The target is a bacterial co-chaperone DjlA N-terminal domain-containing protein.

Target sequence: MIDAITRYFRARLDTAAAEGDAHLQRRLHLATAALLIEVARADDTVSDDELISLERGLSESFDLSVADIEELLTLAQDEATRATSYFQFTSLIKDHFSLDMKAKVIELLWQVAFADGRIDKYEEHFVRKIADLLYVPHHDFIAAKHRAQRGVRGR

Starting minibinder sequence: SLDTPRDFMLIYRRLRREGDSRDQAAMYALLELIFFVQVAYLSGMISEEERDRSIATILEEKRRNQ

Folding the sequences together gives this model.
């Protein structure tokens, strides 16, 4: 299912590739909405009313048409391969974010990890995994870490 | 904009169903939400002020659970 939604998002980006930032923003909105819908549908404790409320909130927050929502729901029914939702989303970011934008993602994750002076093993593992999935070079990963550390210290 | 408490609970419940411990699911849900907030900002879906407000809420929840 995530793979089908990912292909849908990529196809729409390819169609709109000539128009720059506005079309990229729309494709990222669709990818984010698709990810959140998939998370909610995979959660058996989410009621039908909660799912409807989520879908309406996503439409309003991400400027999605009724047709966009219907197509996302159709893709979600064509379940293909099981994968974690954030790995599918990171693949789309890897292909469409600049290195500078990817570094800013990694830096913010490090800022959160350093915010209270405690670094959990899960936090460090998560940040490394995301950087690897986004193909952030080691130098840029370390530089982002050091910038986040200085920001916490420097206040 | 993202509804941070609701979005956290949705992610947390998914991770628990997939077999993560309570502590593991809580930490990964917060980090996944941080990731989405930054991507939303960098893609122009939310303002810098809205990002900073969402991050502050997530950090406060992290601090309360530590």
């Amino acid at each position: 299912m995530i793979d089908a939604i990912t292909r849908y998002f990529r196809a729409r980006l390819d169609t709109a590739a000539a128009e720059g930032d506005a079309h990229l923003q729309r494709r990222l909105h669709l990818a984010t909405a698709a990810l959140l819908i998939e998370v909610a549908r995979a959660d058996d404790t989410v009621s039908d009313d909660e799912l409807i409320s989520l879908e309406r909130g996503l439409s309003e927050s991400f400027d999605l048409s009724v047709a966009d929502i219907e197509e996302l729901l159709t893709l979600a029914q064509d379940e293909a391969t099981r994968a974690t939702s954030y790995f599918q989303f990171t693949s789309l970011i890897k292909d469409h974010f600049s290195l500078d934008m990817k570094a800013k993602v990694i830096e913010l994750l490090w800022q959160v990890a350093f915010a209270d002076g405690r670094i959990d093993k899960y936090e460090e593992h998560f940040v490394r995994k995301i950087a690897d999935l986004l193909y952030v070079p080691h130098h840029d990963f370390i530089a982002a870490k050091h910038r986040a550390q200085r920001g916490v210290r420097g206040r | 904009s993202l509804d941070t408490p609701r979005d956290f609970m949705l992610i947390y419940r998914r991770l628990r169903r997939e077999g993560d411990s309570r502590d593991q699911a809580a930490m990964y849900a917060l980090l996944e939400l941080i990731f989405f907030v930054q991507v939303a900002y960098l893609s122009g879906m939310i303002s810098e002020e809205e990002r900073d407000r969402s991050i502050a809420t997530i950090l406060e929840e992290k601090r309360r659970n530590q």

Every structure and outcome here is a computational prediction, and none has been tested at the bench.

We begin with M27R, in the binder's second helix. The starting design, our first reference, cannot be placed reliably on the target, so we can't say what the methionine touches. Here's the takeaway for M27R: predicted binding improves. The arginine lies against the target's D120 and E123 and forms a salt bridge with D120. A positive charge probably suits this acidic patch, even with the target's R118 close by. We keep M27R, and this variant becomes the reference.

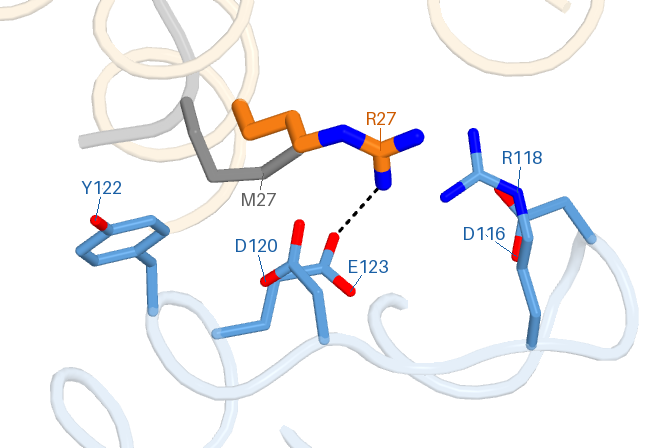
M27R beside target D116, R118, D120, Y122 and E123, with the old side chain gray, the new one orange and target residues blue. Here and below, any dashes link polar atoms that lie close in one sampled model; a bond that most other predictions lack is treated as absent in the text.

Along the same helix, I34E replaces an isoleucine that rests against the target's L108, L109 and V112. Model output for I34E: severely impaired binding. The binder no longer has a dependable position on the target. Those three neighbors are all hydrophobic, and burying a charge among them is likely to be costly.

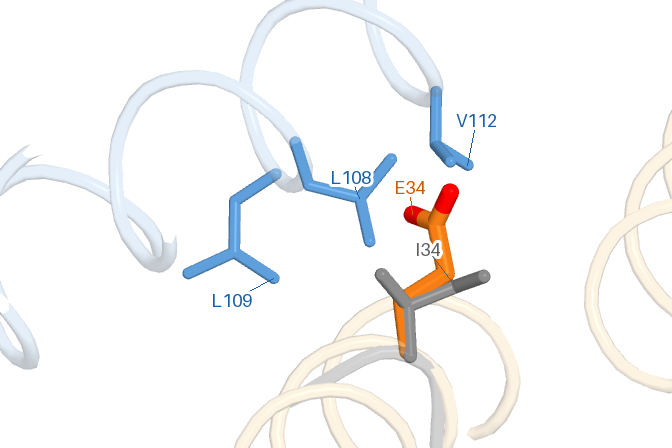
I34E laid onto the reference pose, with target L108, L109 and V112.

R6K takes us to the first helix, where the arginine has no consistent partner on the target. What R6K does, basically, is leave predicted binding about as it was. The lysine makes a salt bridge to target D3, binder E18 makes another to target R82, and binder K62 meets target A113 and A115. The added contacts bring no clear gain, so the reference keeps R6.

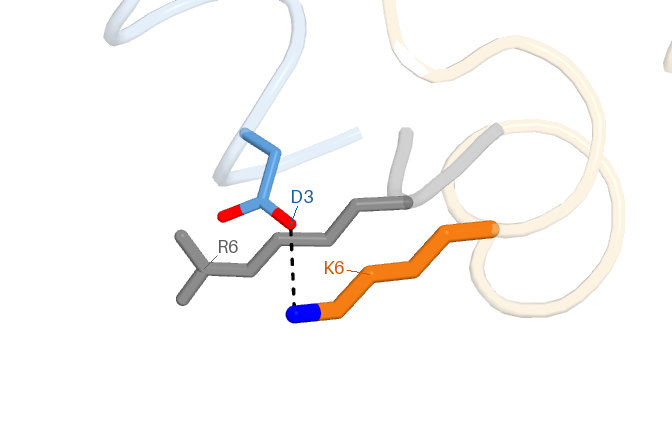
R6K near target D3, with the old binder laid onto the new pose.

Back in the second helix, F36H changes a phenylalanine that contacts the target's L35 and F89. The takeaway for F36H: predicted binding deteriorates sharply. No convincing bound arrangement emerges. Histidine keeps a ring, but a smaller and more polar one, which probably matches these oily neighbors poorly.

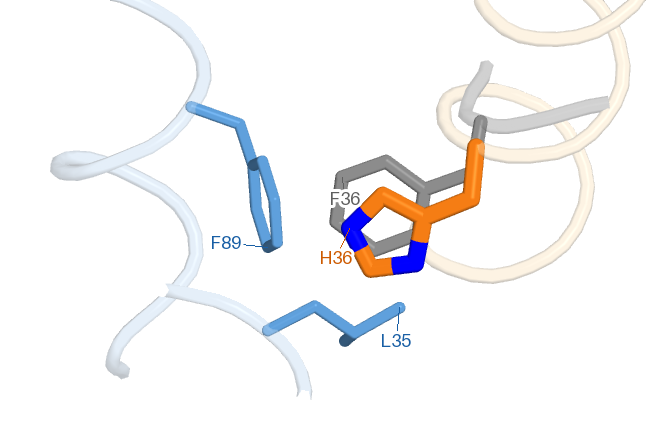
F36H with target L35 and F89.

One turn along, V39T alters a valine nestled against target F89, I93 and F97. The model's output for V39T is impaired binding. Threonine still reaches F89 and I93 but loses F97. The binder shifts, its F35 leaves target F89, and its Y28 gives up a hydrogen bond to target Y122. Since threonine and valine are nearly the same shape, the likely problem is a hydroxyl in a hydrophobic patch.

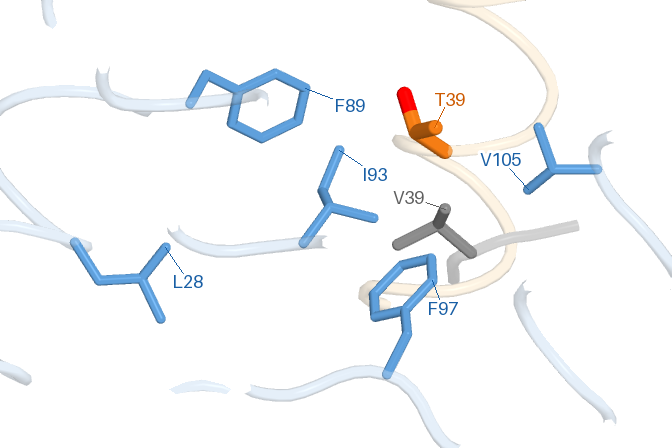
V39T among target L28, F89, I93, F97 and V105.

With I34Y we return to the isoleucine facing target L108, L109 and V112. What I34Y does, in the prediction, is greatly reduce binding. The variant cannot be positioned with confidence. Tyrosine is uncharged, so taken with the glutamate result, this suggests a spot that is short of room as well as unfriendly to polar groups.

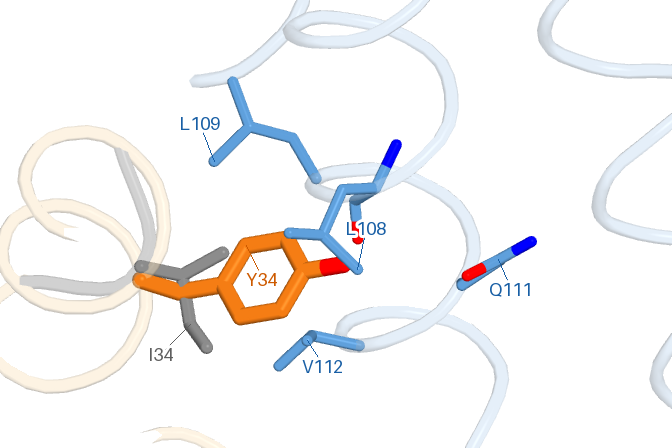
I34Y laid onto the reference pose, with target L108, L109, Q111 and V112.

F36A swaps the ring that meets target L35 and F89 for a methyl group. Here's the takeaway for F36A: computed binding deteriorates, though less than with histidine. Again there is no trustworthy pose. Both mutations point to a need for a large nonpolar surface here, and adding polarity may cost more than leaving a gap.

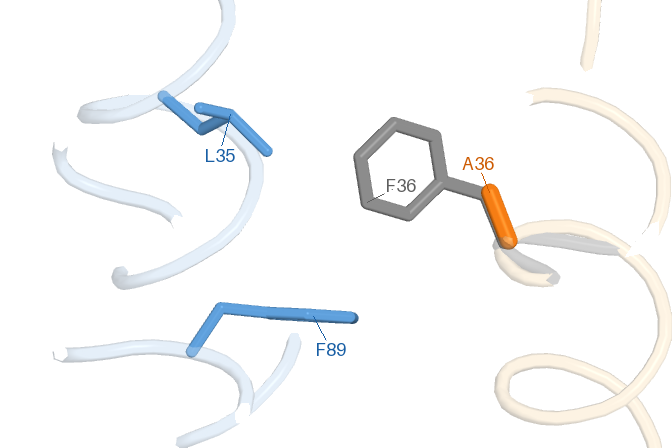
F36A laid onto the reference pose, with target L35 and F89.

Near the end of the second helix, L42S replaces a leucine lying against target F97, M101 and K104. Model output for L42S: badly impaired binding. The binder's placement becomes uncertain. Serine is short and polar, and presumably cannot cover the hydrophobic surface that leucine does.

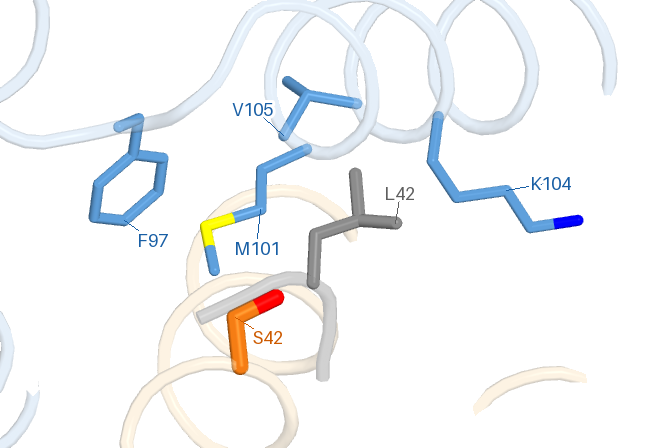
L42S with target F97, M101, K104 and V105.

In the third helix, L59A changes a leucine that touches target V112. What L59A does, basically, is reduce predicted binding. Alanine makes no lasting contact with the target. Elsewhere, binder Y28 loses its hydrogen bond to target Y122, and binder Q66 leaves target D116. Leucine's reach seems to help seat this helix.

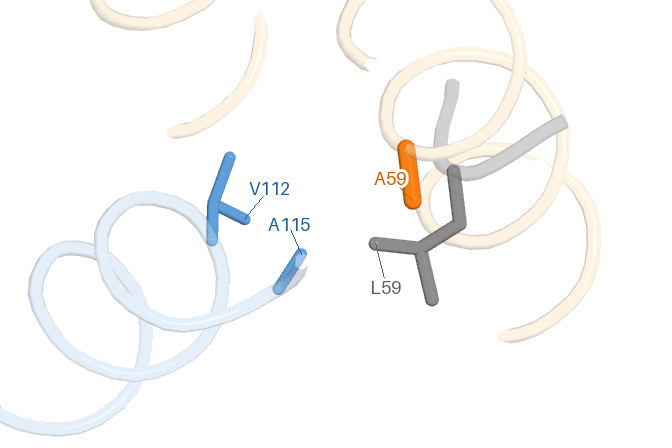
L59A with target V112 and A115.

M45T sits in the loop after the second helix, where methionine contacts the target's L28 and H29. The takeaway for M45T is that modelled binding deteriorates. We get no reliable complex to inspect, but a short, branched threonine may be unable to stand in for a long, flexible, nonpolar chain.

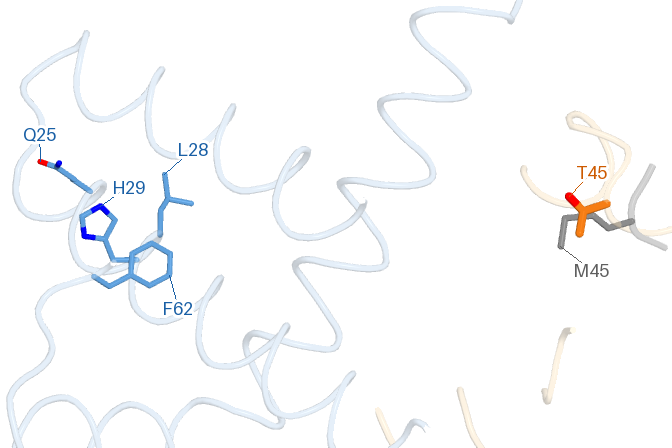
M45T with target Q25, L28, H29 and F62.

Now consider Q38E, in the second helix. The glutamine hydrogen bonds to the backbone of target K104 and lies against K104, V105 and L108. For Q38E, the model reports impaired binding. Glutamate stays beside V105 and L108, but the hydrogen bond is gone, and new contacts from binder L2, R6 and R14 don't compensate. Glutamine's amide can donate a hydrogen bond to a backbone carbonyl and a carboxylate cannot, which probably leaves a charge stranded in nonpolar surroundings. The reference still carries only M27R.

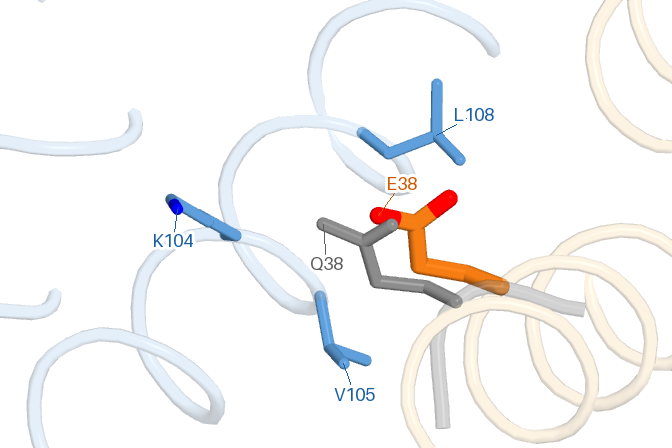
Q38E with target K104, V105 and L108.

I34A is another mutation of the isoleucine that contacts target L108, L109 and V112. What I34A does is boost predicted binding by a wide margin. Alanine only grazes those three residues. In the third helix, however, binder I58 now meets target V112, and binder K62 touches target A115 and hydrogen bonds to the backbone of A113, although binder Q66 loses a hydrogen bond to target D116. A small nonpolar residue plausibly relieves crowding and lets that helix settle closer, which also fits the glutamate and tyrosine results. The reference becomes M27R+I34A.

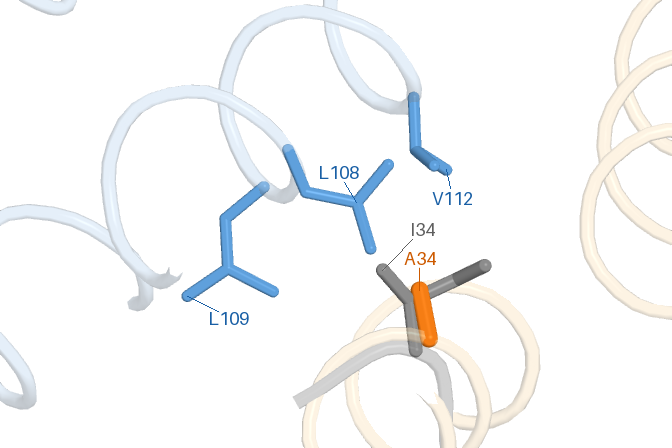
I34A with target L108, L109 and V112.

In the first helix, R17K exchanges an arginine that just brushes target A42 and D44. Here's the takeaway for R17K: predicted binding holds roughly steady. Lysine forms a salt bridge with D44, and binder L15 and D20 pick up target R82. Either positive residue appears to serve, and the reference keeps R17.

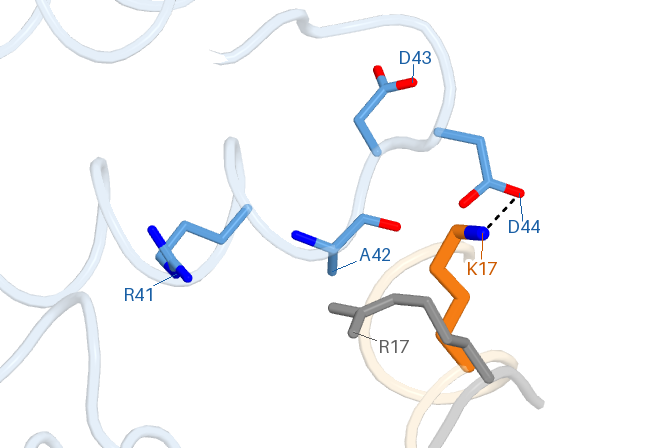
R17K with target R41, A42, D43 and D44.

Y28L, in the second helix, replaces a tyrosine that leans on target Y122 and hydrogen bonds to its backbone. Model output for Y28L: improved binding to the target. Leucine gives up that bond but contacts Y122, E123 and F126, while binder R14 loses touch with target A42. The broader fit, including the ring of target F126, is probably worth more than the hydrogen bond. The reference is now M27R+Y28L+I34A.

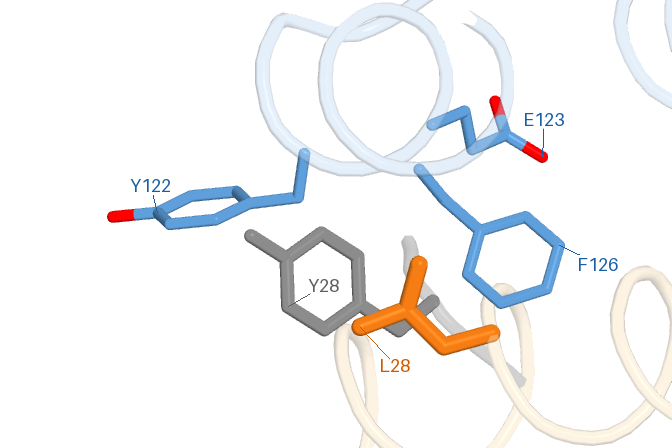
Y28L with target Y122, E123 and F126.

A turn away, L31Y changes a leucine surrounded by target L109, V112, E123 and F126. What L31Y does, basically, is reduce computed binding. Tyrosine keeps those neighbors, adds target A113 and V127, and hydrogen bonds to E123. But binder R27 loses its salt bridge to target D116, and binder F35 leaves target T90. The bigger ring may make its own contacts at its neighbors' expense, and we stay with leucine.

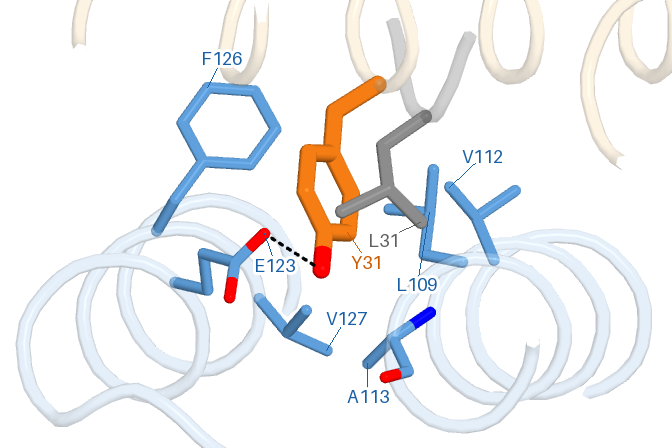
L31Y among target L109, V112, A113, E123, F126 and V127.

L10Y alters a first-helix leucine in only glancing contact with target V39. The takeaway for L10Y: expected binding is about unchanged. The pose shifts, and tyrosine skims target A42 instead. This position seems too peripheral to matter much, and the mutation isn't carried forward.

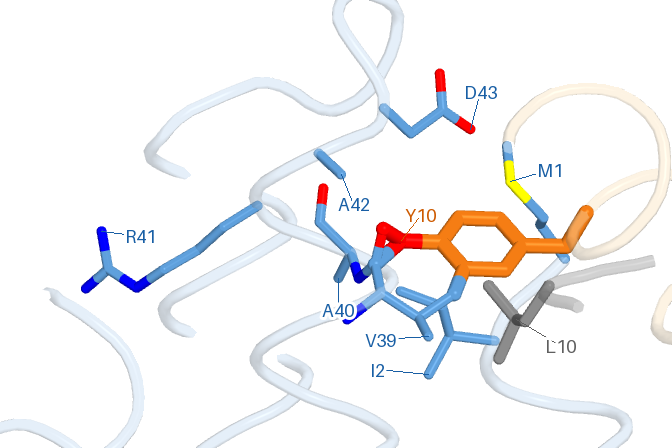
L10Y with target M1, I2 and V39 through D43.

M45R revisits the loop methionine, which in the current reference only lightly touches target Q25. The model's output for M45R is impaired binding. Arginine grazes target F89 as the binder moves. Binder F36 loses target L35, binder V39 loses target F97, and binder R6 comes near the like-charged target R82. As with threonine, a more polar residue here may unsettle the hydrophobic contacts nearby, so methionine stays.

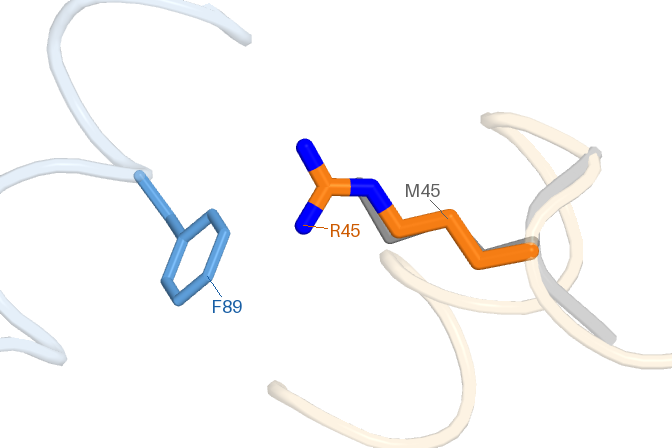
M45R near target F89, with the old binder laid onto the new pose.

The best design overall is therefore M27R+Y28L+I34A. It is predicted to bind far better than the start, with a confidently modelled interface.

Final sequence: SLDTPRDFMLIYRRLRREGDSRDQAARLALLELAFFVQVAYLSGMISEEERDRSIATILEEKRRNQ

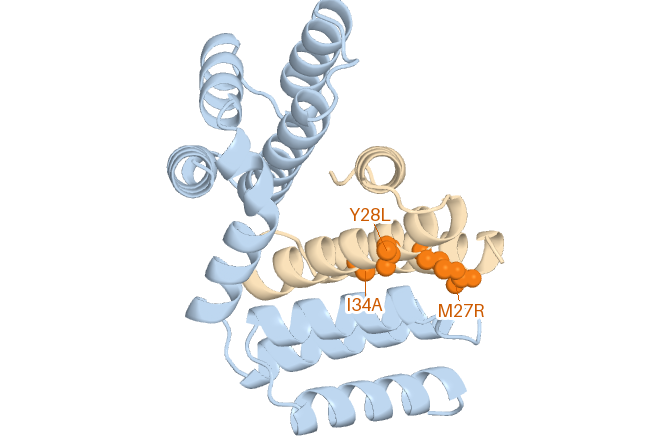
The final complex, with the target pale blue, the binder pale orange and the side chains changed by M27R+Y28L+I34A as orange spheres.

So what does this target want? The predictions favor a hydrophobic face on the binder's second helix. Leucines at 28 and 31 cover the area around target F126, while F35, F36, V39 and L42 cover the patch around target F89 and F97, although F35 itself is never varied. Within that face, position 34 does best small and nonpolar, and position 38 as a glutamine that can bond to the target's backbone. Methionine at 45 and leucine at 59 lend support. At the edge, the predictions favor positive charge: binder R27 pairs with target D116, D120 and E123, and binder K62 joins it at D116 and E123. The mutations tried in the first helix make little difference.

What the predictions advise against is polarity at binder positions 36, 39, 42 and 45, negative charge at 34 or 38, tyrosine's bulk at 31 or 34, and trimming 36 or 59 to alanine. They favor side chains that let the whole interface fit, even when those side chains make fewer contacts themselves.